The site on mercuric reductase from Bacillota posed a mixed chemical problem: a binder had to cover a helical surface where sulfur-bearing and aromatic side chains lay among acidic and basic ones. An antibody Fv was edited against this site, one mutant at a time, and each mutant was compared with the parent, the best design up to that point. All structures and binding outcomes were computed, and none was measured.

Target sequence: MKVTLKIEGMACGMCEAHVCETIRKAVPDAKKVKASKRKGTATFVTDQSLSKDELAKAIEETGYTCTGMDVD

Starting design: VH: QVQLQESGPGLVKPSETLSLTCSISGVSISSGFWSWIRQSPGKGLEWIGYIYNGRSTYYNPSLKSRLTISVDTSKNQFSLKITSVTAADTAVYYCASLGLDPDYESVYWGQGTPVTVSS VL: EIVLTQSPATLSVSPGGRASLSCRASQSDIDKLSWYQQKPGQAPRLVIYGDNTLATDISPRFSGSRSGTDFNLTISRMQSGDFAVYFCQQYYSIPLTFGQGTKLEIK

Predicted complex (target, then binder):
């Protein structure tokens, strides 16, 4: 399934790499992990079920704000 | 004026632990990306790892099992430990801020400190 | 891991001339590439970030560009202080990686 997160606080390019690593830690099977400060989004693919609250918490503990999550 | 300064022993014996400290003035370590980077003739510039906002640490996978980066916010310092060193760890070690927030207009490097691993 | 391959290894340019240095990335869609200048015995100094944005206090004689996976640093009207080693560095993904350097020397 494809997951799209809406993320605020990615002020620089280092922040994009940081968000991607946070996602890989929280979702170990995540593939095609990308983040865009310009779009305010991060996307990845996983075969596992997700806890929306746990993922949002992980993002917020690293210093960003997760404002939404869409799962296709 | 933001300044970073590396300190620590310049000579370390094989199999022992390399330990360095970066002292920061002019800005708080509590925000931003604080990195260790080394440079050697054989490997060029190599990113070791960083700590973000004094909380989250990220390591180069090639070194991860031997690394610890830690912070002392009360002293405005962060440190590097590399265990089980070999001659391959001989390099000039830099601490750096890579993308200080809020503006990301400034990147600061220490002067660098040479570390030799030798019997 | 993103590999950055710089060319040429050494570039000779006369004072007042124009230099063009190349950095090729092993992955597409990188928009987080920096250029550093390093003189002997000194730490690297940031020149360009975000592919083409000048760092603070850097002369507009320096410019960066990107075409696909190819990144270029151009220096116009070369001055004595511009002869140094130049590194590209990506901060798009962890691990952060550097190119092997291009030595820019006086012809």
């Amino acid at each position: 399934m494809k997951v799209t997160l809406k993320i605020e606080g990615m002020a620089c390019g280092m922040c994009e790499a940081h968000v991607c690593e946070t996602i890989r830690k929280a979702v170990p099977d995540a593939k095609k992990v990308k983040a865009s400060k310009r779009k305010g989004t991060a996307t990845f693919v996983t075969d596992q079920s997700l806890s929306k609250d746990e993922l949002a918490k992980a993002i917020e503990e690293t210093g960003y704000t997760c404002t939404g999550m869409d799962v296709d | 004026q933001v300044q970073l300064q590396e300190s620590g022993p310049g000579l370390v014996k094989p199999s022992e632990t390399l330990s360095l400290t970066c002292s920061i003035s002019g800005v708080s370590i509590s925000s931003g990306f604080w990195s260790w980077i080394r440079q050697s003739p054989g490997k060029g510039l190599e990113w070791i790892g960083y700590i973000y906002n004094g909380r989250s640490t990220y390591y180069n996978p090639s070194l991860k099992s031997r690394l610890t980066i830690s912070v002392d916010t009360s002293k405005n310092q962060f440190s590097l430990k590399i265990t089980s060193v070999t001659a391959a760890d001989t390099a000039v070690y830099y601490c750096a801020s890579l993308g200080l927030d809020p503006d990301y207009e400034s990147v600061y490097w220490g002067q660098g400190t040479p570390v030799t691993v030798s019997s | 891991e993103i590999v950055l391959t710089q060319s040429p290894a050494t570039l000779s340019v006369s004072p007042g001339g124009r230099a063009s240095l190349s950095c090729r990335a092993s992955q597409s869609d990188i928009d987080k590439l920096s250029w550093y200048q390093q003189k002997p015995g000194q730490a690297p100094r940031l020149v360009i970030y975000g592919d083409n944005t000048l760092a603070t206090d850097i002369s507009p004689r320096f410019s960066g560009s990107r075409s696909g996976t190819d990144f270029n640093l151009t220096i116009s009207r070369m001055q004595s202080g511009d002869f140094a080693v130049y590194f590209c560095q990506q901060y798009y993904s962890i691990p952060l990686t550097f190119g092997q350097g291009t030595k820019l020397e006086i012809k």

Residues were numbered sequentially along each chain, and those without a VH or VL label belong to the target. In the starting model, VH F33 lay against C12, M14, C15 and H18, while VH Y50, VL Y91 and VL L96 also surrounded M14. VH Y52 and VH Y58 met H18, VL K32 paired with E16, and VL I94 rested on E21.

The first mutant combined R to G at VH position 55 with D to H at VH position 101, and predicted affinity was essentially unchanged. The old side chains had only grazed the target, VH R55 at E61 and VH D101 at A11 and C12, so there was probably little to lose. Neither replacement made steady contact, although VH E105 gained a hydrogen bond to the G13 backbone. The parent was retained.

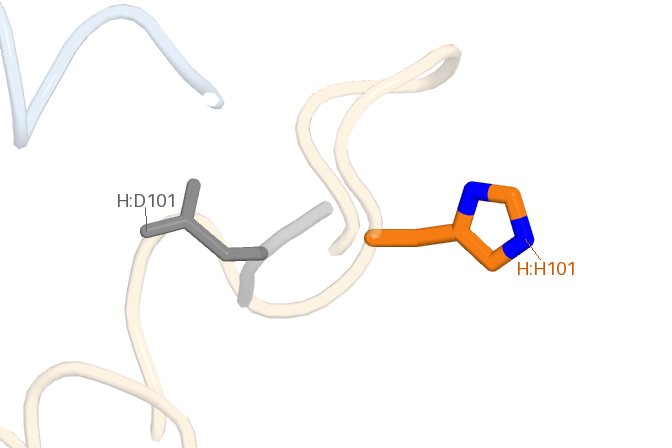
D to H at VH position 101, with the old binder overlaid on the new pose and the old side chain gray, the new one orange and no target residue (blue in the close-ups) near enough to draw. Each close-up shows one of several predicted models, with close polar atoms joined by dashes; only those that persist from model to model count as bonds in the text.

Y to R at VL position 91, in CDR-L3, was predicted to be tolerated but was not adopted. The arginine lay against G13 and M14 as the tyrosine had, suggesting that its long aliphatic stem could stand in for the ring. The VH P102 backbone also picked up a hydrogen bond to K37.

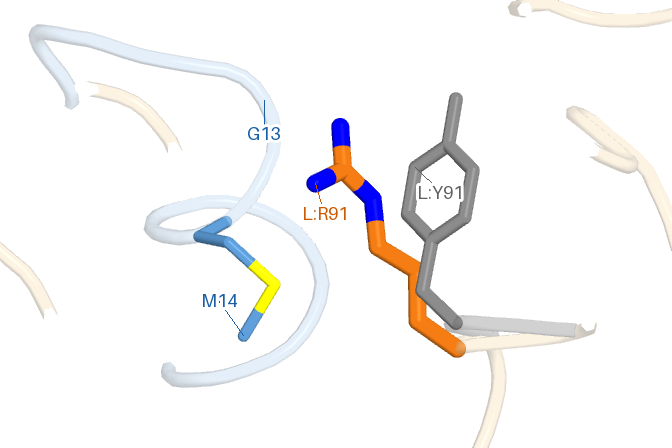
Y to R at VL position 91, overlaid on the new pose, with target G13 and M14.

With K to T at VL position 32, in CDR-L1, predicted affinity decreased. The lysine had both packed against E16 and formed a salt bridge with it. The mutant could not be docked with confidence, so its contacts were unknown, but a threonine was plausibly too short to reach this part of the helix.

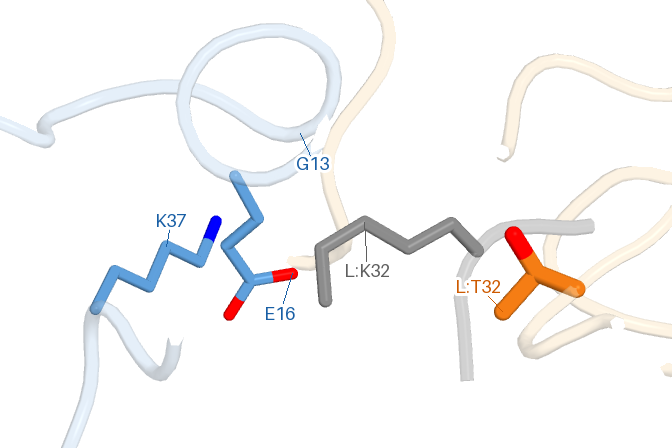
K to T at VL position 32, with target G13, E16 and K37.

A mutant pairing S to V at VH position 56 with Y to N at VL position 91 came out behind in the prediction. VH S56 had brushed H18 and T62, and VL Y91 had covered G13 and M14. No reliable complex emerged. A small polar asparagine may have covered the methionine poorly, but the two edits could not be separated.

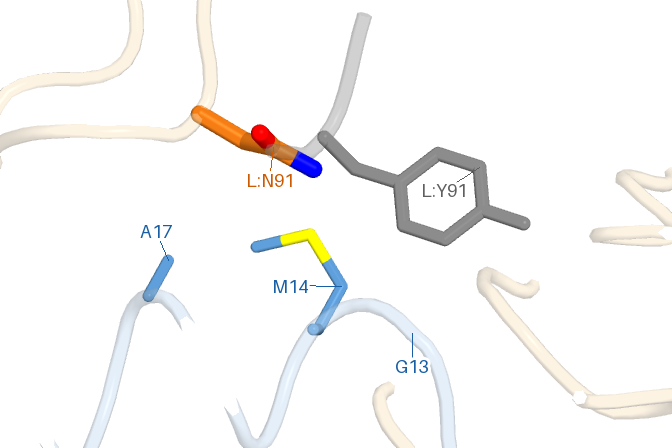
Y to N at VL position 91, with target G13, M14 and A17.

R to F at VH position 55, in CDR-H2, came out level with the parent in the prediction. Both side chains only skimmed E61, and the loss of a hydrogen bond from VH Y58 to H18 carried no evident cost. Position 55 appeared too peripheral for its charge to matter.

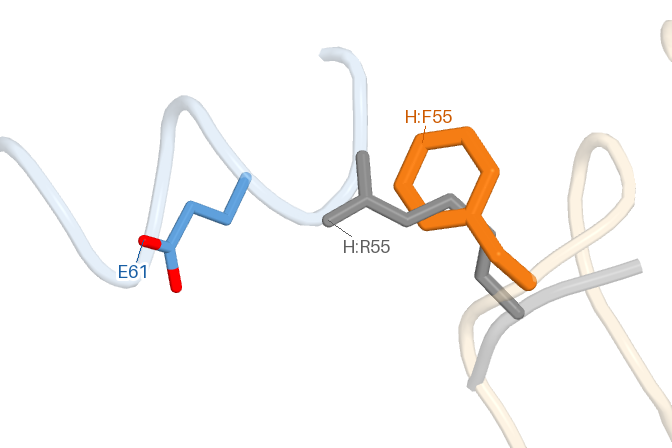
R to F at VH position 55, with target E61.

Predicted affinity also held steady with Y to F at VH position 104, in CDR-H3. Neither ring touched the target consistently, so removing the hydroxyl broke no stable interface bond. The starting design remained the parent.

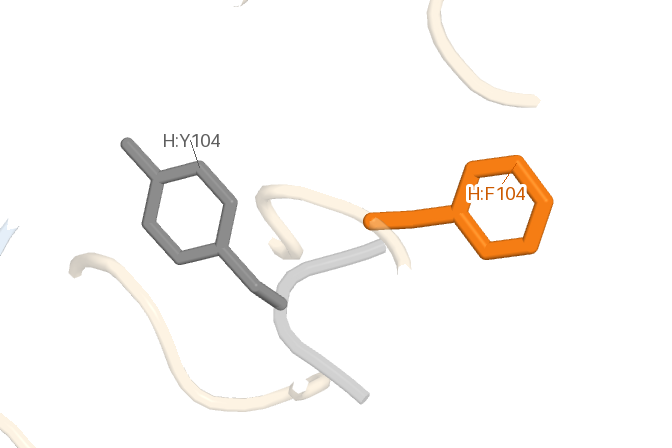
Y to F at VH position 104, overlaid on the new pose, with no target residue in range.

L to Y at VL position 96, in CDR-L3, was predicted to be advantageous. Both residues packed against M14, and aromatic rings are often good partners for methionine sulfur. The pose also shifted: VH E105 gained a hydrogen bond to the G13 backbone and a salt bridge to K37, VL D31 reached K34, and VH Y52 lost its packing on Y64. The benefit may therefore have come from repositioning as much as from the ring itself. This mutant became the parent.

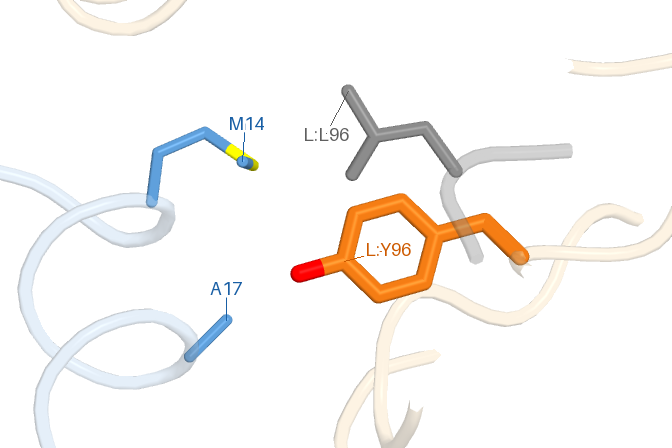
L to Y at VL position 96, with target M14 and A17.

Y to H at VH position 52, in CDR-H2, left predicted affinity about where it was. The tyrosine had packed against H18 and hydrogen-bonded to Y64, whereas the smaller histidine only grazed both. The contacts did not explain why this cost so little, and the tyrosine was kept.

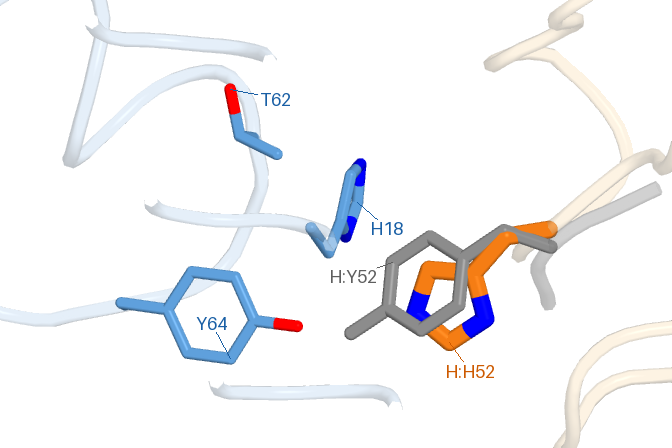
Y to H at VH position 52, with target H18, T62 and Y64.

The prediction tolerated E to D at VH position 105, in CDR-H3. The shorter acid kept the hydrogen bond to the G13 backbone but gave up the packing on C12 and the salt bridge to K37, while VL D31 lost touch with K34. That salt bridge thus seemed dispensable in this parent, at least with a carboxylate still present. The edit was not carried forward.

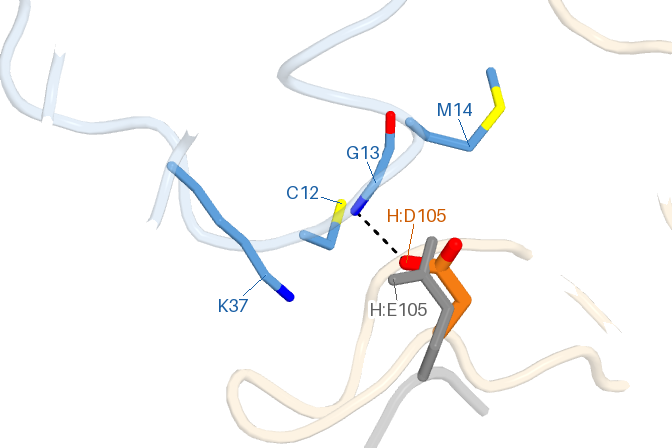
E to D at VH position 105, with target C12, G13, M14 and K37.

When W to Q at VH position 34 was combined with K to F at VL position 32, predicted affinity increased greatly. VH position 34 made no steady target contact in either form. VL F32 gave up the lysine's salt bridge but extended its packing from E16 and A17 to C20, which suggested that this helix face suited a broad nonpolar ring.

Elsewhere, VH Y52 packed on Y64, VH L100 on A11 and VL Y91 on A17, while the contacts of VH Y50 with M14, VH E105 with G13 and VL D31 with K34 were lost. An indirect effect of the VH edit could not be excluded, and both edits passed into the new parent.

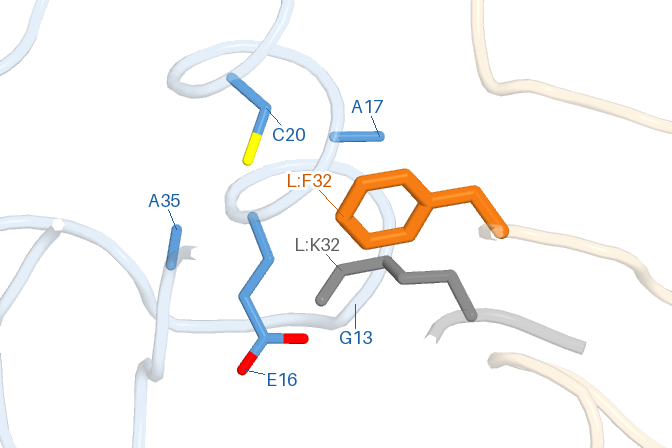
K to F at VL position 32, with target G13, E16, A17, C20 and A35.

Y to R at VH position 52 was predicted to be damaging. The arginine kept the packing and hydrogen bond with Y64 and added contacts with G63 and the T62 backbone, but it left H18, and VH L100 left A11. Given the earlier tolerance of histidine, a ring beside H18 may have mattered more than additional polar bonds.

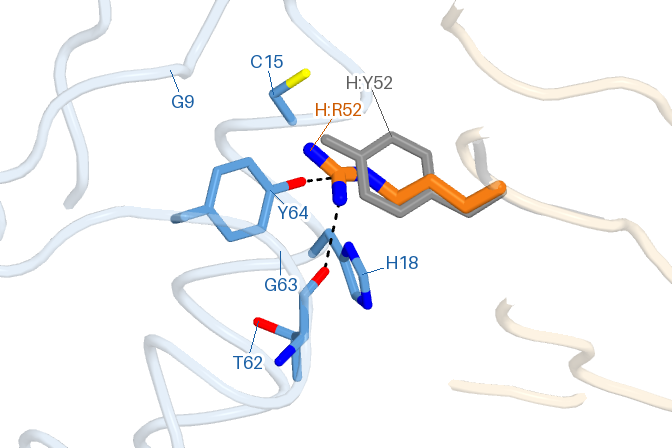
Y to R at VH position 52, with target H18, T62, G63 and Y64 among the residues drawn.

Predicted affinity decreased sharply with E to A at VH position 105. The glutamate had formed a salt bridge with K37, and the alanine made no steady contact. Since aspartate had been tolerated without that bridge in an earlier parent, the likelier requirement was an acidic group near G13 and K37, rather than one particular ion pair.

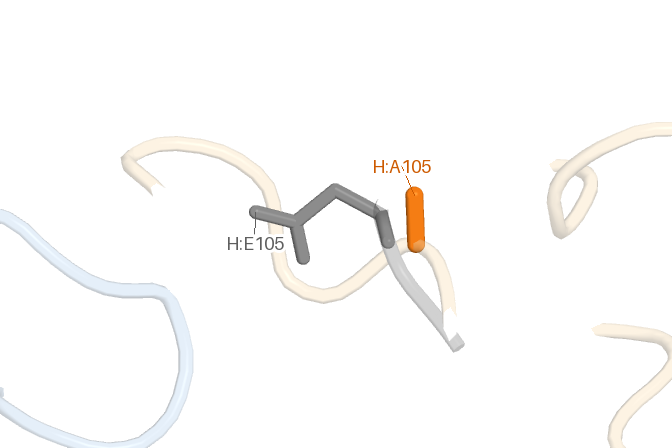
E to A at VH position 105, overlaid on the new pose, with no target residue in range.

Together, Y to T at VL position 92 and S to F at VL position 93 came out behind in the prediction. VL T92 kept the backbone hydrogen bond to R24 but lost the tyrosine's packing against it. VL F93 packed on R24 instead, where the serine had only skimmed E21 and R24. VH Y50 gained contact with M14 and VH Y58 with E21 and K25, but VH L100 left A11 and the VL I94 backbone lost its hydrogen bond to E21. Moving the ring along CDR-L3 apparently did not compensate, though neither edit could be blamed alone.

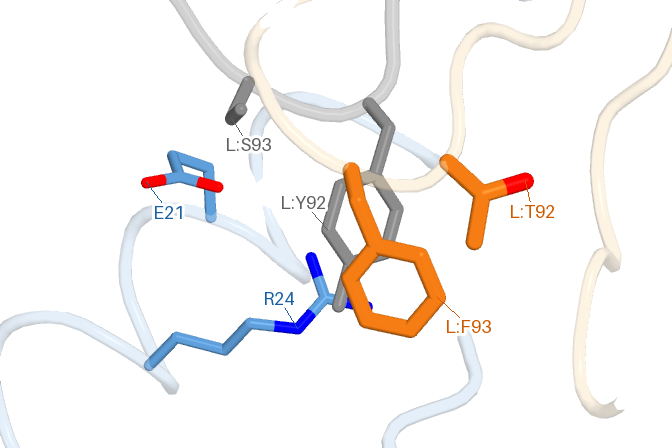
Y to T at VL position 92 and S to F at VL position 93, with target E21 and R24.

Y to H at VH position 52, now with Y to D at VL position 92, was predicted to be severely damaging. VH H52 still packed against H18 and Y64, exchanging a hydrogen bond to Y64 for one to the T62 backbone, and VH Y50 regained M14. VL D92 replaced the tyrosine's packing and backbone hydrogen bond at R24 with a salt bridge. Because the histidine had been tolerated before, the aspartate was the likelier cause, although the parent had since changed.

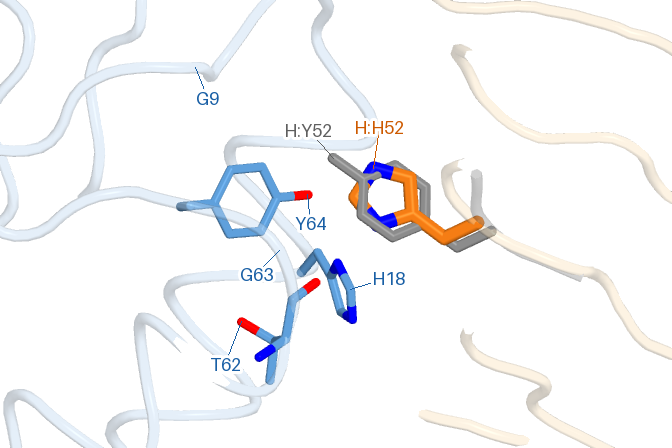
Y to H at VH position 52, with target H18, T62, G63 and Y64 among the residues drawn.

F to S at VL position 32 came out far behind in the prediction. The serine made none of the ring's contacts with E16, A17 and C20. Although VH E105 recovered its bond to G13, it lost the K37 salt bridge, VH Y52 lost its hydrogen bond to Y64, and VL Y91 left A17. As with threonine, a small side chain seemed unable to cover the helix, and here the loss spread across the interface.

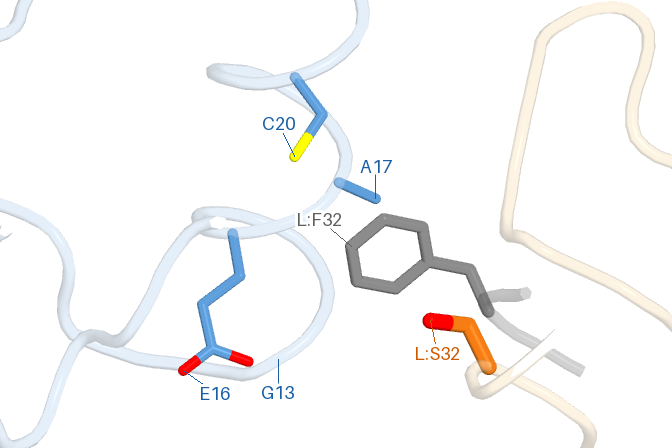
F to S at VL position 32, with target G13, E16, A17 and C20.

With I to T at VL position 94, in CDR-L3, predicted affinity increased. The isoleucine had held E21 only through a backbone hydrogen bond. The threonine kept that bond and added packing and a side-chain hydrogen bond, consistent with a hydroxyl suiting the carboxylate better than a hydrocarbon did. VH Y50 replaced VH Y58 as the hydrogen-bond partner of H18, VH Y52 reached G63, and VH E105 bonded to G13, while VH Y58 and VH L100 lost their packing on H18 and A11, respectively. The mutant became the parent.

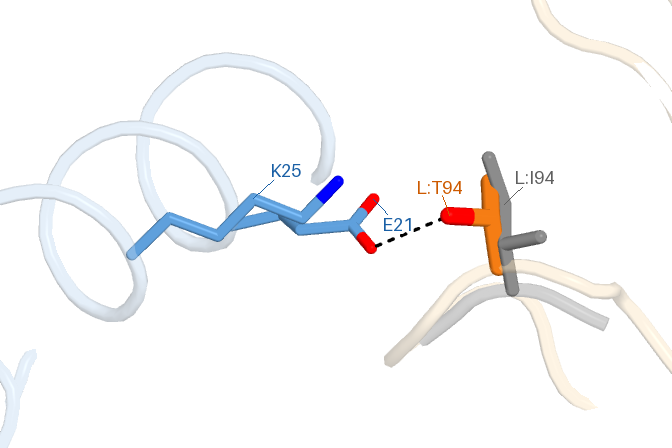
I to T at VL position 94, with target E21 and K25.

Y to D at VL position 92, made alone, caused a large decrease in predicted affinity. The aspartate preserved the backbone hydrogen bond to R24 and formed a salt bridge with it, but the ring's packing was gone. An exposed ion pair must compete with water, and it probably could not replace an aromatic face lying against the arginine. This edit could thus account for much of the loss in its earlier pairing.

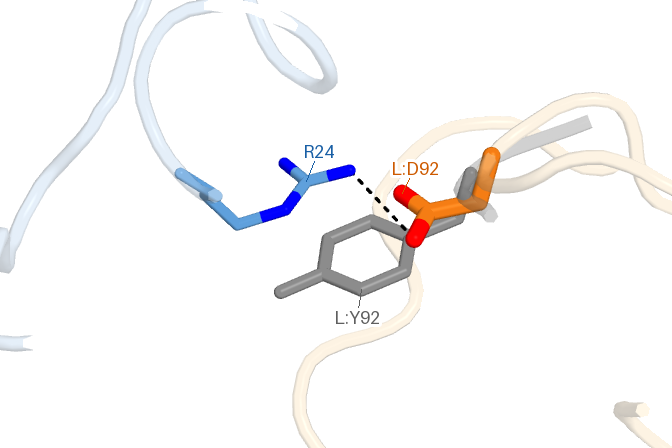
Y to D at VL position 92, with target R24.

The best design overall carried W to Q at VH position 34, K to F at VL position 32, I to T at VL position 94 and L to Y at VL position 96. Its interface was modelled with confidence, and it came out far ahead of the starting design in the prediction.

Final design: VH: QVQLQESGPGLVKPSETLSLTCSISGVSISSGFQSWIRQSPGKGLEWIGYIYNGRSTYYNPSLKSRLTISVDTSKNQFSLKITSVTAADTAVYYCASLGLDPDYESVYWGQGTPVTVSS VL: EIVLTQSPATLSVSPGGRASLSCRASQSDIDFLSWYQQKPGQAPRLVIYGDNTLATDISPRFSGSRSGTDFNLTISRMQSGDFAVYFCQQYYSTPYTFGQGTKLEIK

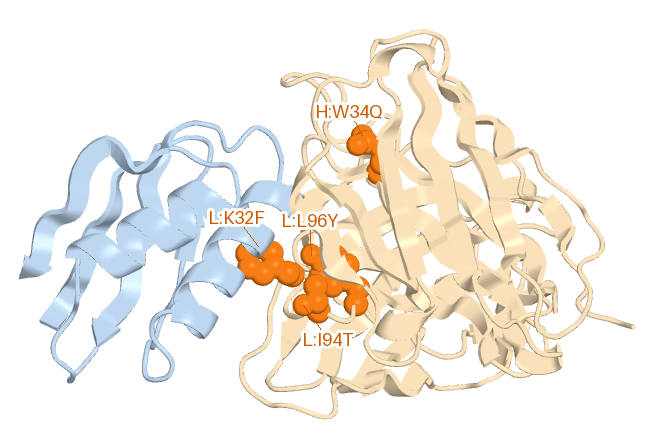
The final complex, with the target pale blue, the binder pale orange and the side chains that differ from the start as orange spheres.

The predictions favored a largely aromatic surface around M14, formed by VH F33, VH Y50, VL Y91 and VL Y96 together with VH L98. They also favored a large nonpolar ring at VL position 32 over E16, A17 and C20, a ring at VH position 52 beside H18 and Y64, and a tyrosine at VL position 92 against R24. The preferred polar groups were an acid at VH position 105, near the G13 backbone and K37, and a small hydroxyl-bearing residue at VL position 94, facing E21. VH positions 55, 101 and 104 appeared to offer little. The predictions disfavored small side chains at VL position 32, arginine at VH position 52, removal of the acid at VH position 105, and trading the ring at VL position 92 for a charge, even one that complemented R24.